The starting design is a 75-residue minibinder with three helices, and its target is a rhodanese domain-containing protein from the 50 kb inversion clade.

Target sequence: MEGTEFHQDVVTVDVRAAKDLLGSAGYRYLDVRSVEEFNKSHVENAHNVPYMFITEAGRVKNPDFVAQVLAICKSEDHLVVACNSGGRSFRASVDLIDSGFKHIVNMGGGYSAWVDAGFAGNKPAEDLKTSCKFRP

Starting binder: QSESEFLGDLRDQYYYFAYEFRQRLRRRGVSPSEIERELAEFLERFPRVYDEFKAAYRRGEPVSYESFRRAVLNQ

Computed backbone of the complex, before any changes:
């Protein structure tokens, strides 16, 4: 198996560059984490299509991943693809590019790095205020 | 975060870290044959480090994505 060779380059950006793309360049956030992970917290306005399902027996690939993305996006759409730390979203990005998506960007460091950078999640801006009145 | 979620997240990095490692070597101008040798070493190192981190996690020792990444990428 050609496990570590990929025939297409994947553009990977850090979370700051991804935030800029989402804010000013019309990119949409595609969250490829499990539904359970997404429901705990996620980037505002993110779309969720799991790349893998988490089971007691292990991780199982979503065989309908590309079809499910095409149900909510067009191959011409600009997508930031993200998971928790970059691994699933890298593979998801490869699959989408191979399927004809033209504007795919993988977010390196994933949602974990997004939160660590202090960027907004489903309610992060109000919780991240530096002037929190509950602090002495 | 459950054990399954944490360990799965580490395992999911295999192809991504291999890609990053290869691109880093390419940017440094490393020859194609030396890149293949370095990747072969990475391919052997990744599962060993993963097993070590899995065992440490199960013993309750402090492990993290960042310490895993550093150990695998030899940083």
């Amino acid at each position: 198996m050609e496990g570590t060779e990929f025939h297409q380059d994947v553009v990977t950006v850090d979370v700051r560059a991804a935030k800029d793309l989402l804010g000013s360049a019309g990119y949409r956030y595609l969250d490829v984490r499990s539904v359970e992970e997404f429901n705990k917290s996620h980037v505002e306005n993110a779309h969720n299509v799991p790349y893998m399902f988490i089971t007691e027996a292990g991780r199982v690939k979503n065989p309908d991943f590309v079809a499910q993305v095409l149900a909510i996006c067009k191959s011409e759409d600009h997508l930031v693809v993200a998971c928790n730390s970059g691994g699933r979203s890298f593979r998801a990005s490869v699959d989408l590019i191979d399927s004809g998506f033209k504007h795919i960007v993988n977010m390196g460091g994933g949602y974990s790095a997004w939160v660590d950078a202090g960027f907004a999640g489903n309610k992060p801006a109000e919780d991240l205020k530096t002037s929190c009145k509950f602090r002495p | 975060q459950s054990e399954s979620e944490f360990l799965g997240d580490l395992r999911d990095q295999y192809y991504y870290f291999a890609y990053e490692f290869r691109q880093r070597l390419r940017r440094r101008g490393v020859s194609p044959s030396e890149i293949e040798r370095e990747l072969a070493e990475f391919l052997e190192r990744f599962p060993r480090v993963y097993d070590e981190f899995k065992a440490a996690y199960r013993r309750g020792e402090p492990v993290s994505y960042e310490s895993f990444r550093r150990a695998v990428l030899n940083q």

Helix 1 supplies most of the interface, lying across the target's Asn84 to Gly86 loop and the helix that follows. Its acidic Glu5 and Asp12 meet basic target residues, while its Tyr15, Tyr16 and Tyr19 gather around target Phe90. Binder Tyr65 reaches in from helix 3 to touch target Ser85. All structures and outcomes here are computed rather than measured, so real binding may differ.

## Step 1: Y65K

Introduce Y65K and what you get is a steep decline in predicted binding. Binder Tyr65 rests against target Ser85 and hydrogen bonds to its backbone. With lysine there, the binder cannot be placed reliably, suggesting that a flexible, charged chain is a poor substitute for the ring.

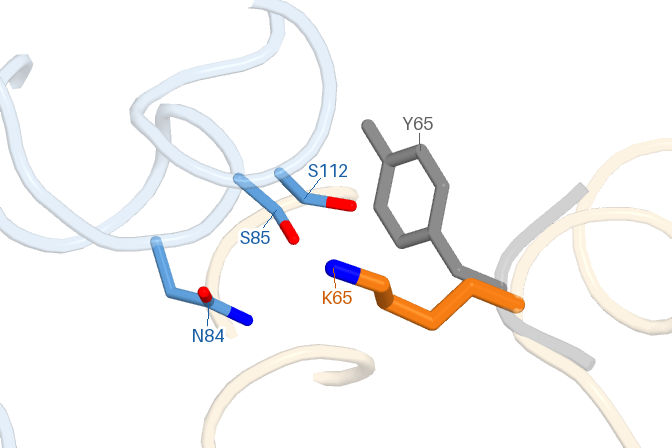
Y65K overlaid on the earlier pose, with the old side chain gray, the new one orange, and target Asn84, Ser85 and Ser112 blue. Throughout, dashed lines are the polar contacts of just the one model drawn; only those that persist from model to model count as bonds in the text.

## Step 2: E5D

Of the two, the running best and the E5D variant, the better predicted binder is the running best, by far. Binder Glu5 forms a salt bridge with target Lys40 and a backbone hydrogen bond to target Arg59, whereas the variant has no dependable pose. Aspartate keeps the charge but is one carbon shorter, so reach may matter.

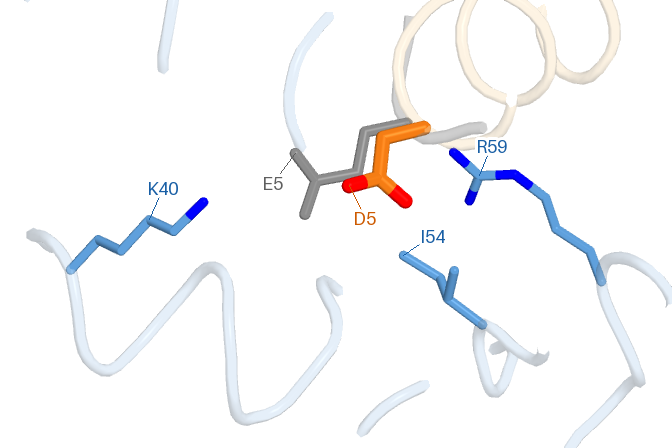
E5D overlaid on the earlier pose, near target Lys40, Ile54 and Arg59.

## Step 3: G8N

Swapped into the running best, G8N boosts predicted binding and is carried forward. Gly8 in binder helix 1 only grazes target Arg59. Asparagine packs against it, while binder Asp12 stops doing so. The gain may come from filling that space, or from replacing glycine, whose flexibility tends to destabilize helices.

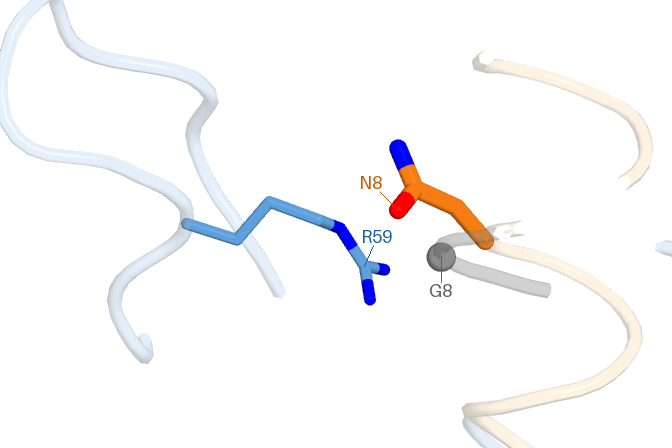
G8N beside target Arg59.

## Step 4: Y65F

Think of Y65F as a neutral mutation for predicted binding. In the running best, binder Tyr65 now simply leans on target Ser85, and phenylalanine does likewise, so the hydroxyl looks dispensable. Binder Arg11 also comes near the like-charged target Arg59, with no evident net cost. Tyrosine stays.

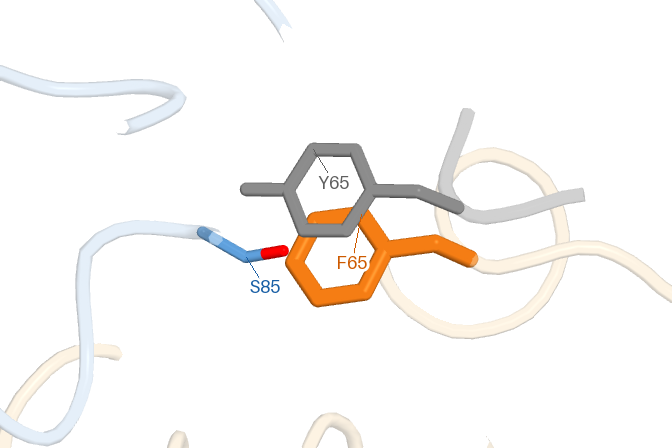
Y65F beside target Ser85.

## Step 5: Q13M

Introduce Q13M and you get an improvement in predicted binding, and a new running best. Binder Gln13 hydrogen bonds to the backbone of target Gly87; methionine instead lays its nonpolar chain against target Ser85, and the pose shifts.

Binder Asp9 trades a hydrogen bond to target Ser85 for a salt bridge with target Arg88. Binder Asp12 moves from that arginine to target Arg91, and binder Tyr16 gains a hydrogen bond to target Thr12. The benefit may owe as much to this rearrangement as to methionine's own contact.

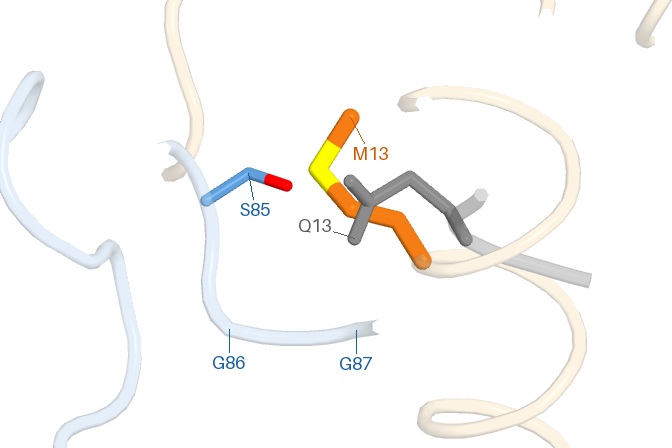
Q13M with target Ser85, Gly86 and Gly87.

## Step 6: Y19Q

Between the running best and the Y19Q variant, the prediction strongly favors the running best. Binder Tyr19 touches target Phe6 and Phe90 and hydrogen bonds to the backbone of target Val10. Glutamine keeps only the Phe90 contact. The binder shifts toward target Phe134 and loses its new salt bridge to Arg91 and hydrogen bond to Thr12. In this setting, tyrosine seems to help hold helix 1 in place.

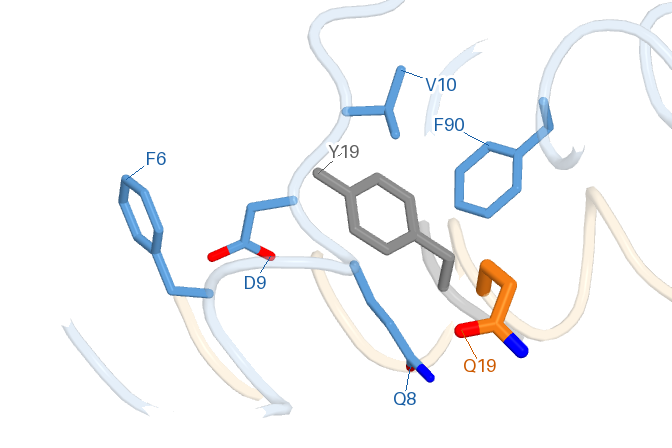
Y19Q with target Phe6, Val10 and Phe90.

## Step 7: R22L

Swapped into the running best, R22L impairs modelled binding and is dropped. Arg22 in binder helix 1 lies against target Phe6 and hydrogen bonds to its backbone. Leucine's side chain cannot make that bond and finds no lasting contact. The pose shifts, bringing binder Asp9 near target Glu37 and binder Arg11 near target Arg59, like-charge pairings that may add to the cost.

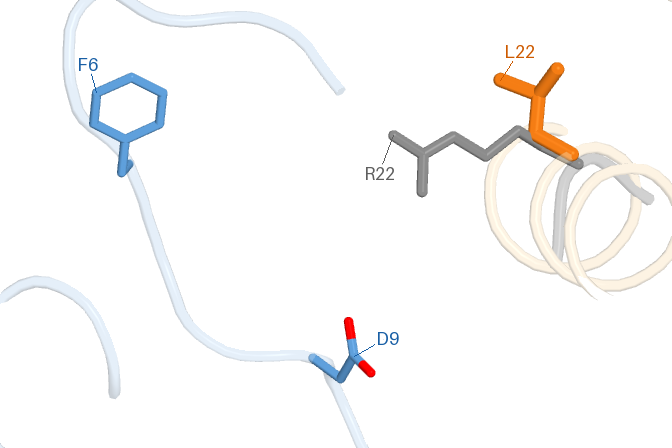
R22L with target Phe6 and Asp9.

## Step 8: Y15P

Think of Y15P as a major downgrade to predicted binding. Binder Tyr15 nestles against target Phe6, Phe90 and Arg91, and the proline variant has no convincing placement. Proline removes the aromatic surface and lacks the backbone NH that a helix uses for hydrogen bonding. Either loss could be responsible.

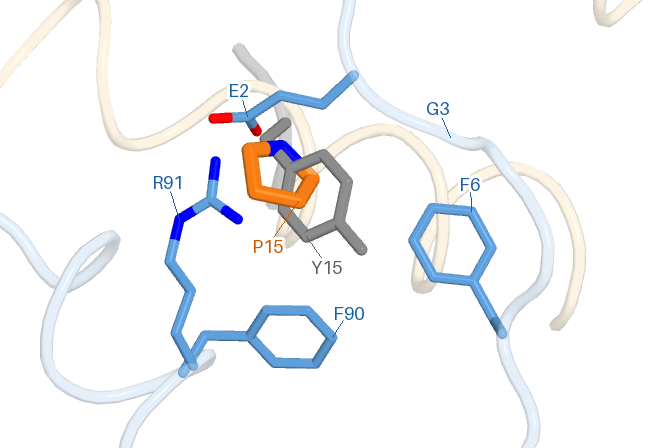
Y15P overlaid on the earlier pose, near target Phe6, Phe90 and Arg91.

## Step 9: Y16L, Y19Q, L43K and V72M

Introduce Y16L, Y19Q, L43K and V72M together and you get better predicted binding, so all four are carried forward. Binder Leu16 gives up tyrosine's hydrogen bond to target Thr12, but still touches Thr12 and Phe90 and adds Gly86. Binder Gln19 contacts target Asp9 and Phe90, and this time keeps the bond to the Val10 backbone. In binder helix 2, Lys43 loses leucine's contacts with target Met1 and Thr4, while position 72 in helix 3 has no steady target contact before or after.

No single mutation can take the credit. Still, Y19Q fares badly alone and is accommodated here, so its effect appears to depend on the surrounding sequence.

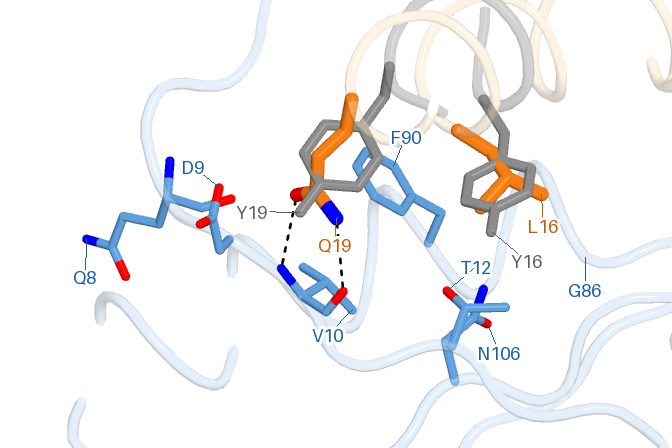
Y19Q and Y16L with target Asp9, Val10, Thr12, Gly86 and Phe90.

## Step 10: D51A

Of the running best and the D51A variant, neither is predicted to be the better binder. Position 51 in binder helix 2 makes no lasting target contact with either side chain, which probably explains why removing its charge matters so little. Aspartate stays.

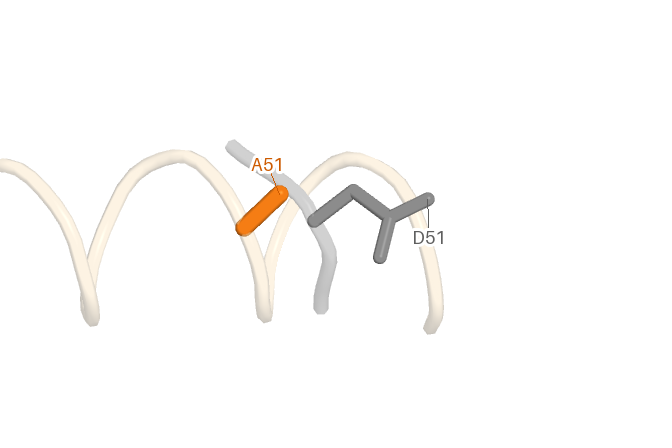
D51A, with no target residue close enough to draw.

## Step 11: P62R

Swapped into the running best, P62R boosts predicted binding and is kept. Pro62 sits in a binder loop without engaging the target, whereas arginine reaches target Asp116 and forms a salt bridge, plausibly an extra anchor away from helix 1. The pose also adjusts: binder Asp12 takes over from binder Asp9 in pairing with target Arg88, and binder Asp9 and Tyr15 settle against target Asn84 and Gly87, respectively.

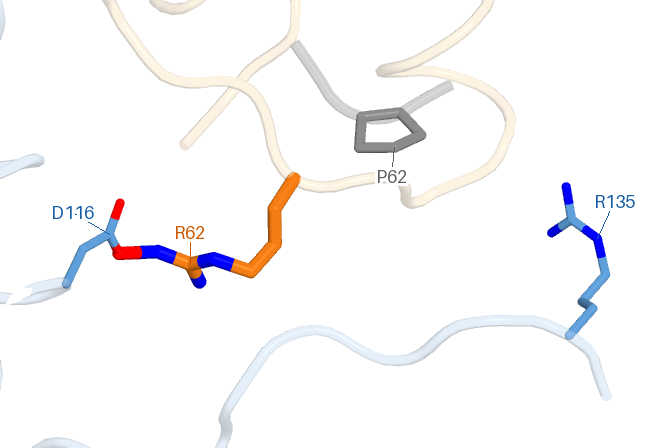
P62R with target Asp116 and Arg135.

## Step 12: S64G

Think of S64G as neutral for modelled binding. Ser64, in the same binder loop, only brushes target Asp116, so glycine seems to give up little by losing that contact. Binder Asp9 regains its salt bridge with target Arg88 without a clear benefit, and serine stays.

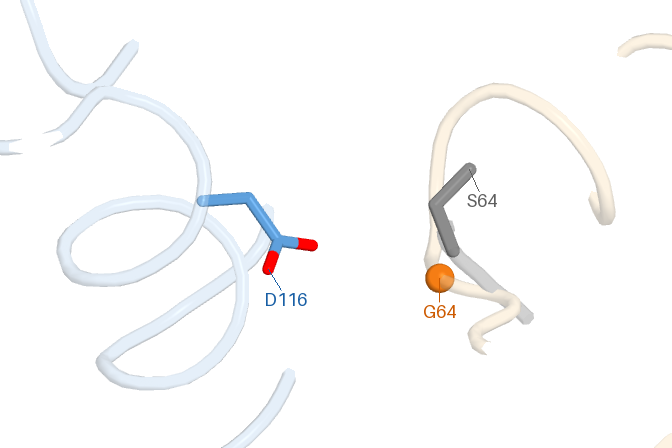
S64G near target Asp116.

## Step 13: E5W, N8E, D12Y and L16R

Introduce E5W, N8E, D12Y and L16R and what you get is a sharp fall in predicted binding. In the running best, binder Glu5 lies near target Glu36, Asn8 touches target Arg59, Asp12 pairs with target Arg59 and Arg88, and Leu16 sits against target Gly86 and Phe90. The variant has no reliable pose. Losing the salt bridges and putting charge on a nonpolar patch are plausible causes, though the effects cannot be separated.

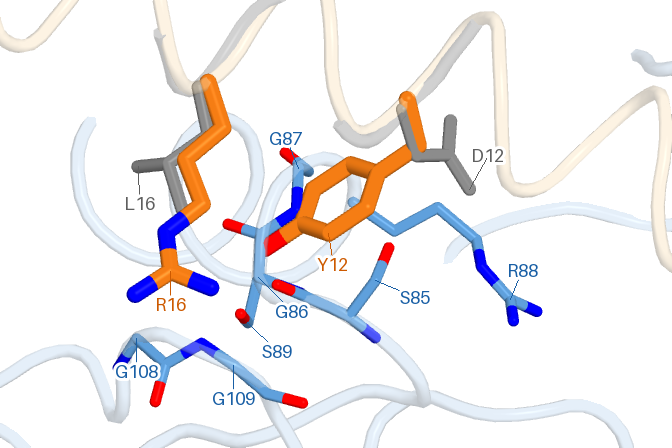
D12Y and L16R overlaid on the earlier pose, near target Ser85, Gly86, Gly87 and Arg88.

## Step 14: E5D, D12S, R26F and R62E

Of the running best and the variant with E5D, D12S, R26F and R62E, the running best is expected to bind far better. Binder Asp12, Arg26 and Arg62 pair with the target's arginines, Asp9 and Asp116, respectively. The mutations erase the first two charges and reverse the third, and no trustworthy pose emerges. Broken charge pairing is a likely cause, but E5D, damaging alone earlier, may contribute.

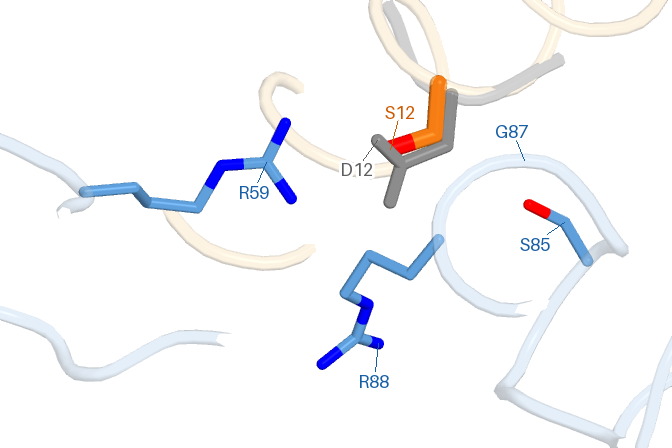
D12S overlaid on the earlier pose, near target Arg59 and Arg88.

## Step 15: E20D

Swapped into the running best, E20D severely impairs predicted binding. Glu20 in binder helix 1 touches and hydrogen bonds to target Thr12. Aspartate instead forms a salt bridge with target Arg91, with the binder in a different pose. The shorter chain may be unable to support the original arrangement, and a new salt bridge is no guarantee of a better interface.

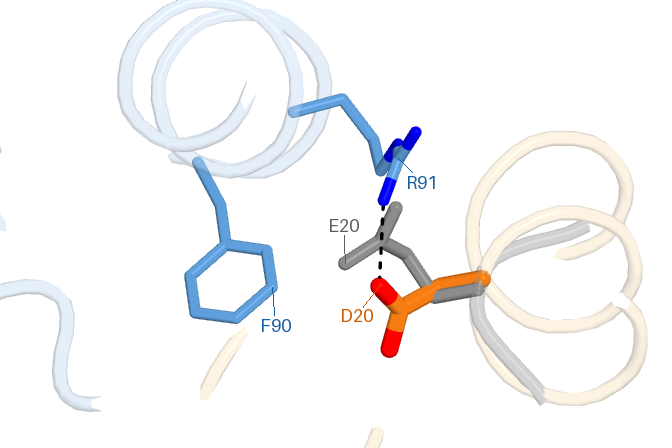
E20D with target Phe90 and Arg91, the old binder overlaid on the new pose.

## Step 16: Q19R

Think of Q19R as a large downgrade to expected binding. Binder Gln19 rests on target Phe90, and with arginine the binder's placement becomes uncertain. This position has held both tyrosine and glutamine, so arginine's charge or long reach seems a likelier problem than bulk alone.

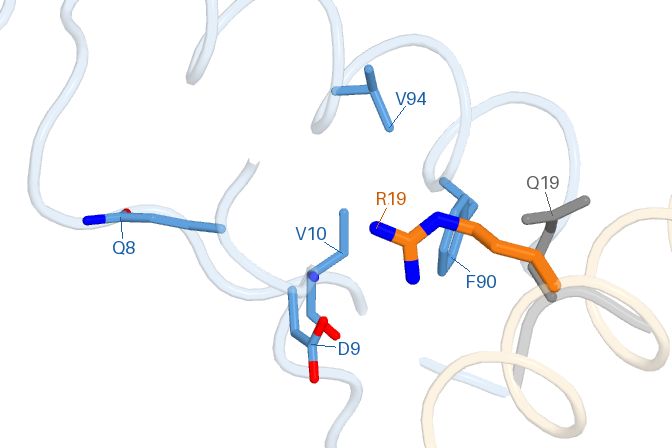
Q19R overlaid on the earlier pose, near target Asp9, Val10, Phe90 and Val94.

## Step 17: Y65R

Introduce Y65R and you get a large decline in predicted binding. Binder Tyr65 by now lies against target Gly109, whereas arginine contacts target Ser85. The pose shifts, separating binder Asp9 from target Asn84 and breaking the salt bridge between binder Asp12 and target Arg88. Together with the lysine and phenylalanine results, this suggests a preference for an aromatic ring over a positive chain.

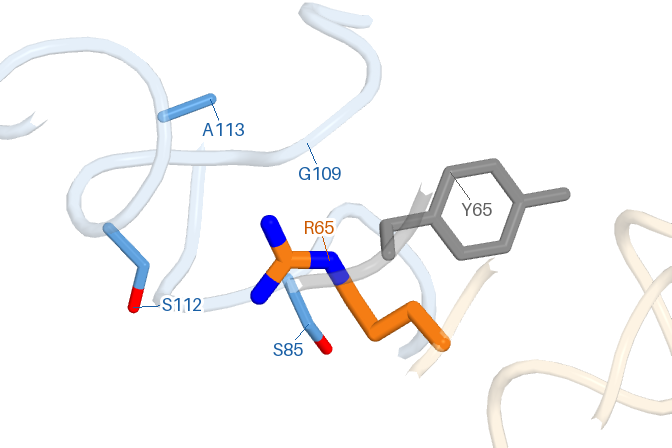
Y65R with target Ser85, Gly109, Ser112 and Ala113.

## Step 18: D12T, L16T, E20Q and R26K

Between the running best and the variant with D12T, L16T, E20Q and R26K, the running best is much the stronger predicted binder. The variant cannot be positioned with confidence. Threonine cannot replace binder Asp12's salt bridges, offers target Phe90 less nonpolar surface than leucine, and is less suited to a helix. The other mutations could disturb contacts with target Thr12 and Asp9, so the cause remains unresolved.

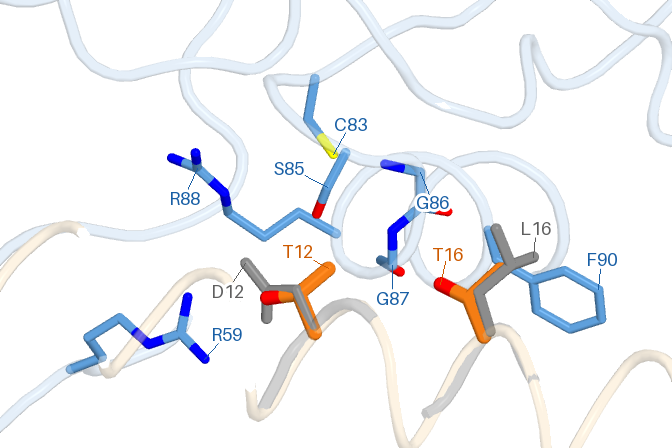
L16T and D12T overlaid on the earlier pose, near target Arg59, Gly86, Arg88 and Phe90.

## Step 19: E5V, D9H, L16Q and V63I

Swapped into the running best, E5V, D9H, L16Q and V63I greatly impair modelled binding, leaving no dependable pose. Histidine may disrupt binder Asp9's hydrogen bond to target Asn84, and glutamine puts a polar group where binder Leu16 meets target Phe90. Binder Glu5 sits near the like-charged target Glu36 and binder Val63 only skims target Ser112, making these less obvious culprits, but none of the mutations is tested alone.

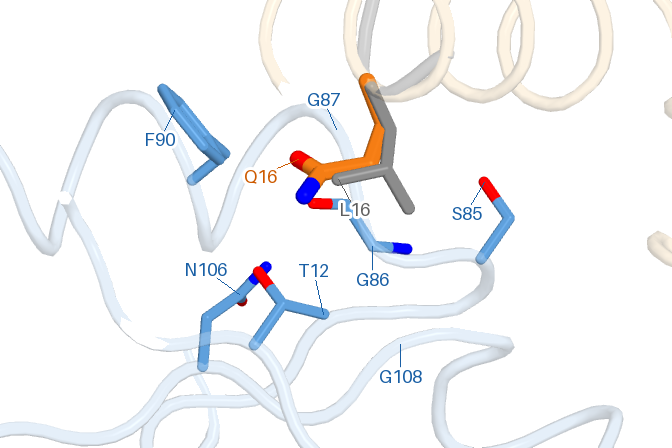
L16Q overlaid on the earlier pose, near target Thr12, Gly86 and Phe90.

## What this target wants

The best design overall is the one from step 11, carrying G8N, Q13M, Y16L, Y19Q, L43K, P62R and V72M. It is predicted to bind far better than the start, with a confidently modelled interface.

Final binder: QSESEFLNDLRDMYYLFAQEFRQRLRRRGVSPSEIERELAEFKERFPRVYDEFKAAYRRGERVSYESFRRAMLNQ

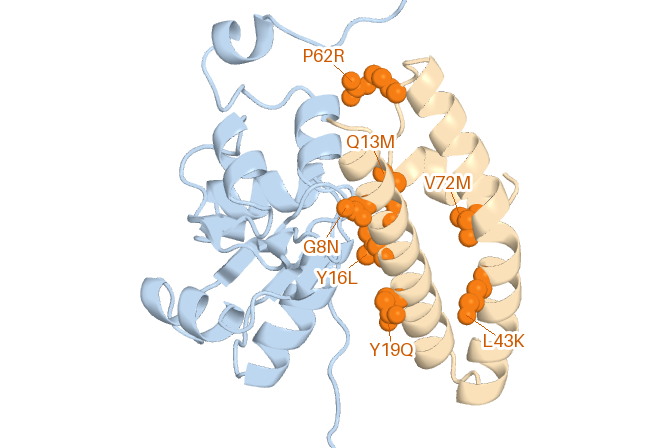
The final complex, with the target pale blue, the binder pale orange, and side chains that differ from the start as orange spheres.

The predictions favor an unbroken helix 1 with uncharged side chains covering the target surface from Ser85 to Phe90. On the binder, that means methionine at 13, tyrosine at 15, and leucine at 16 alongside glutamine at 19, a pair supported only as part of a combined change. Asparagine at 8 adds packing against target Arg59.

Around this center, they favor complementary polar groups: binder Asp9 at target Asn84, Asp12 at target Arg59 and Arg88, Glu20 at target Thr12, and Arg26 and Arg27 at target Asp9. Of these binder residues, only Glu20 is tested individually. Beyond helix 1, they favor arginine at binder position 62 to reach target Asp116, and an aromatic ring at 65.

The binder changes they disfavor are shortening Glu5 or Glu20, placing proline at 15, replacing Arg22 with leucine, making Y19Q alone, and putting positive charge at 19 or 65. Combinations that remove Asp12's charge or make position 16 strongly polar are also predicted to bind much worse.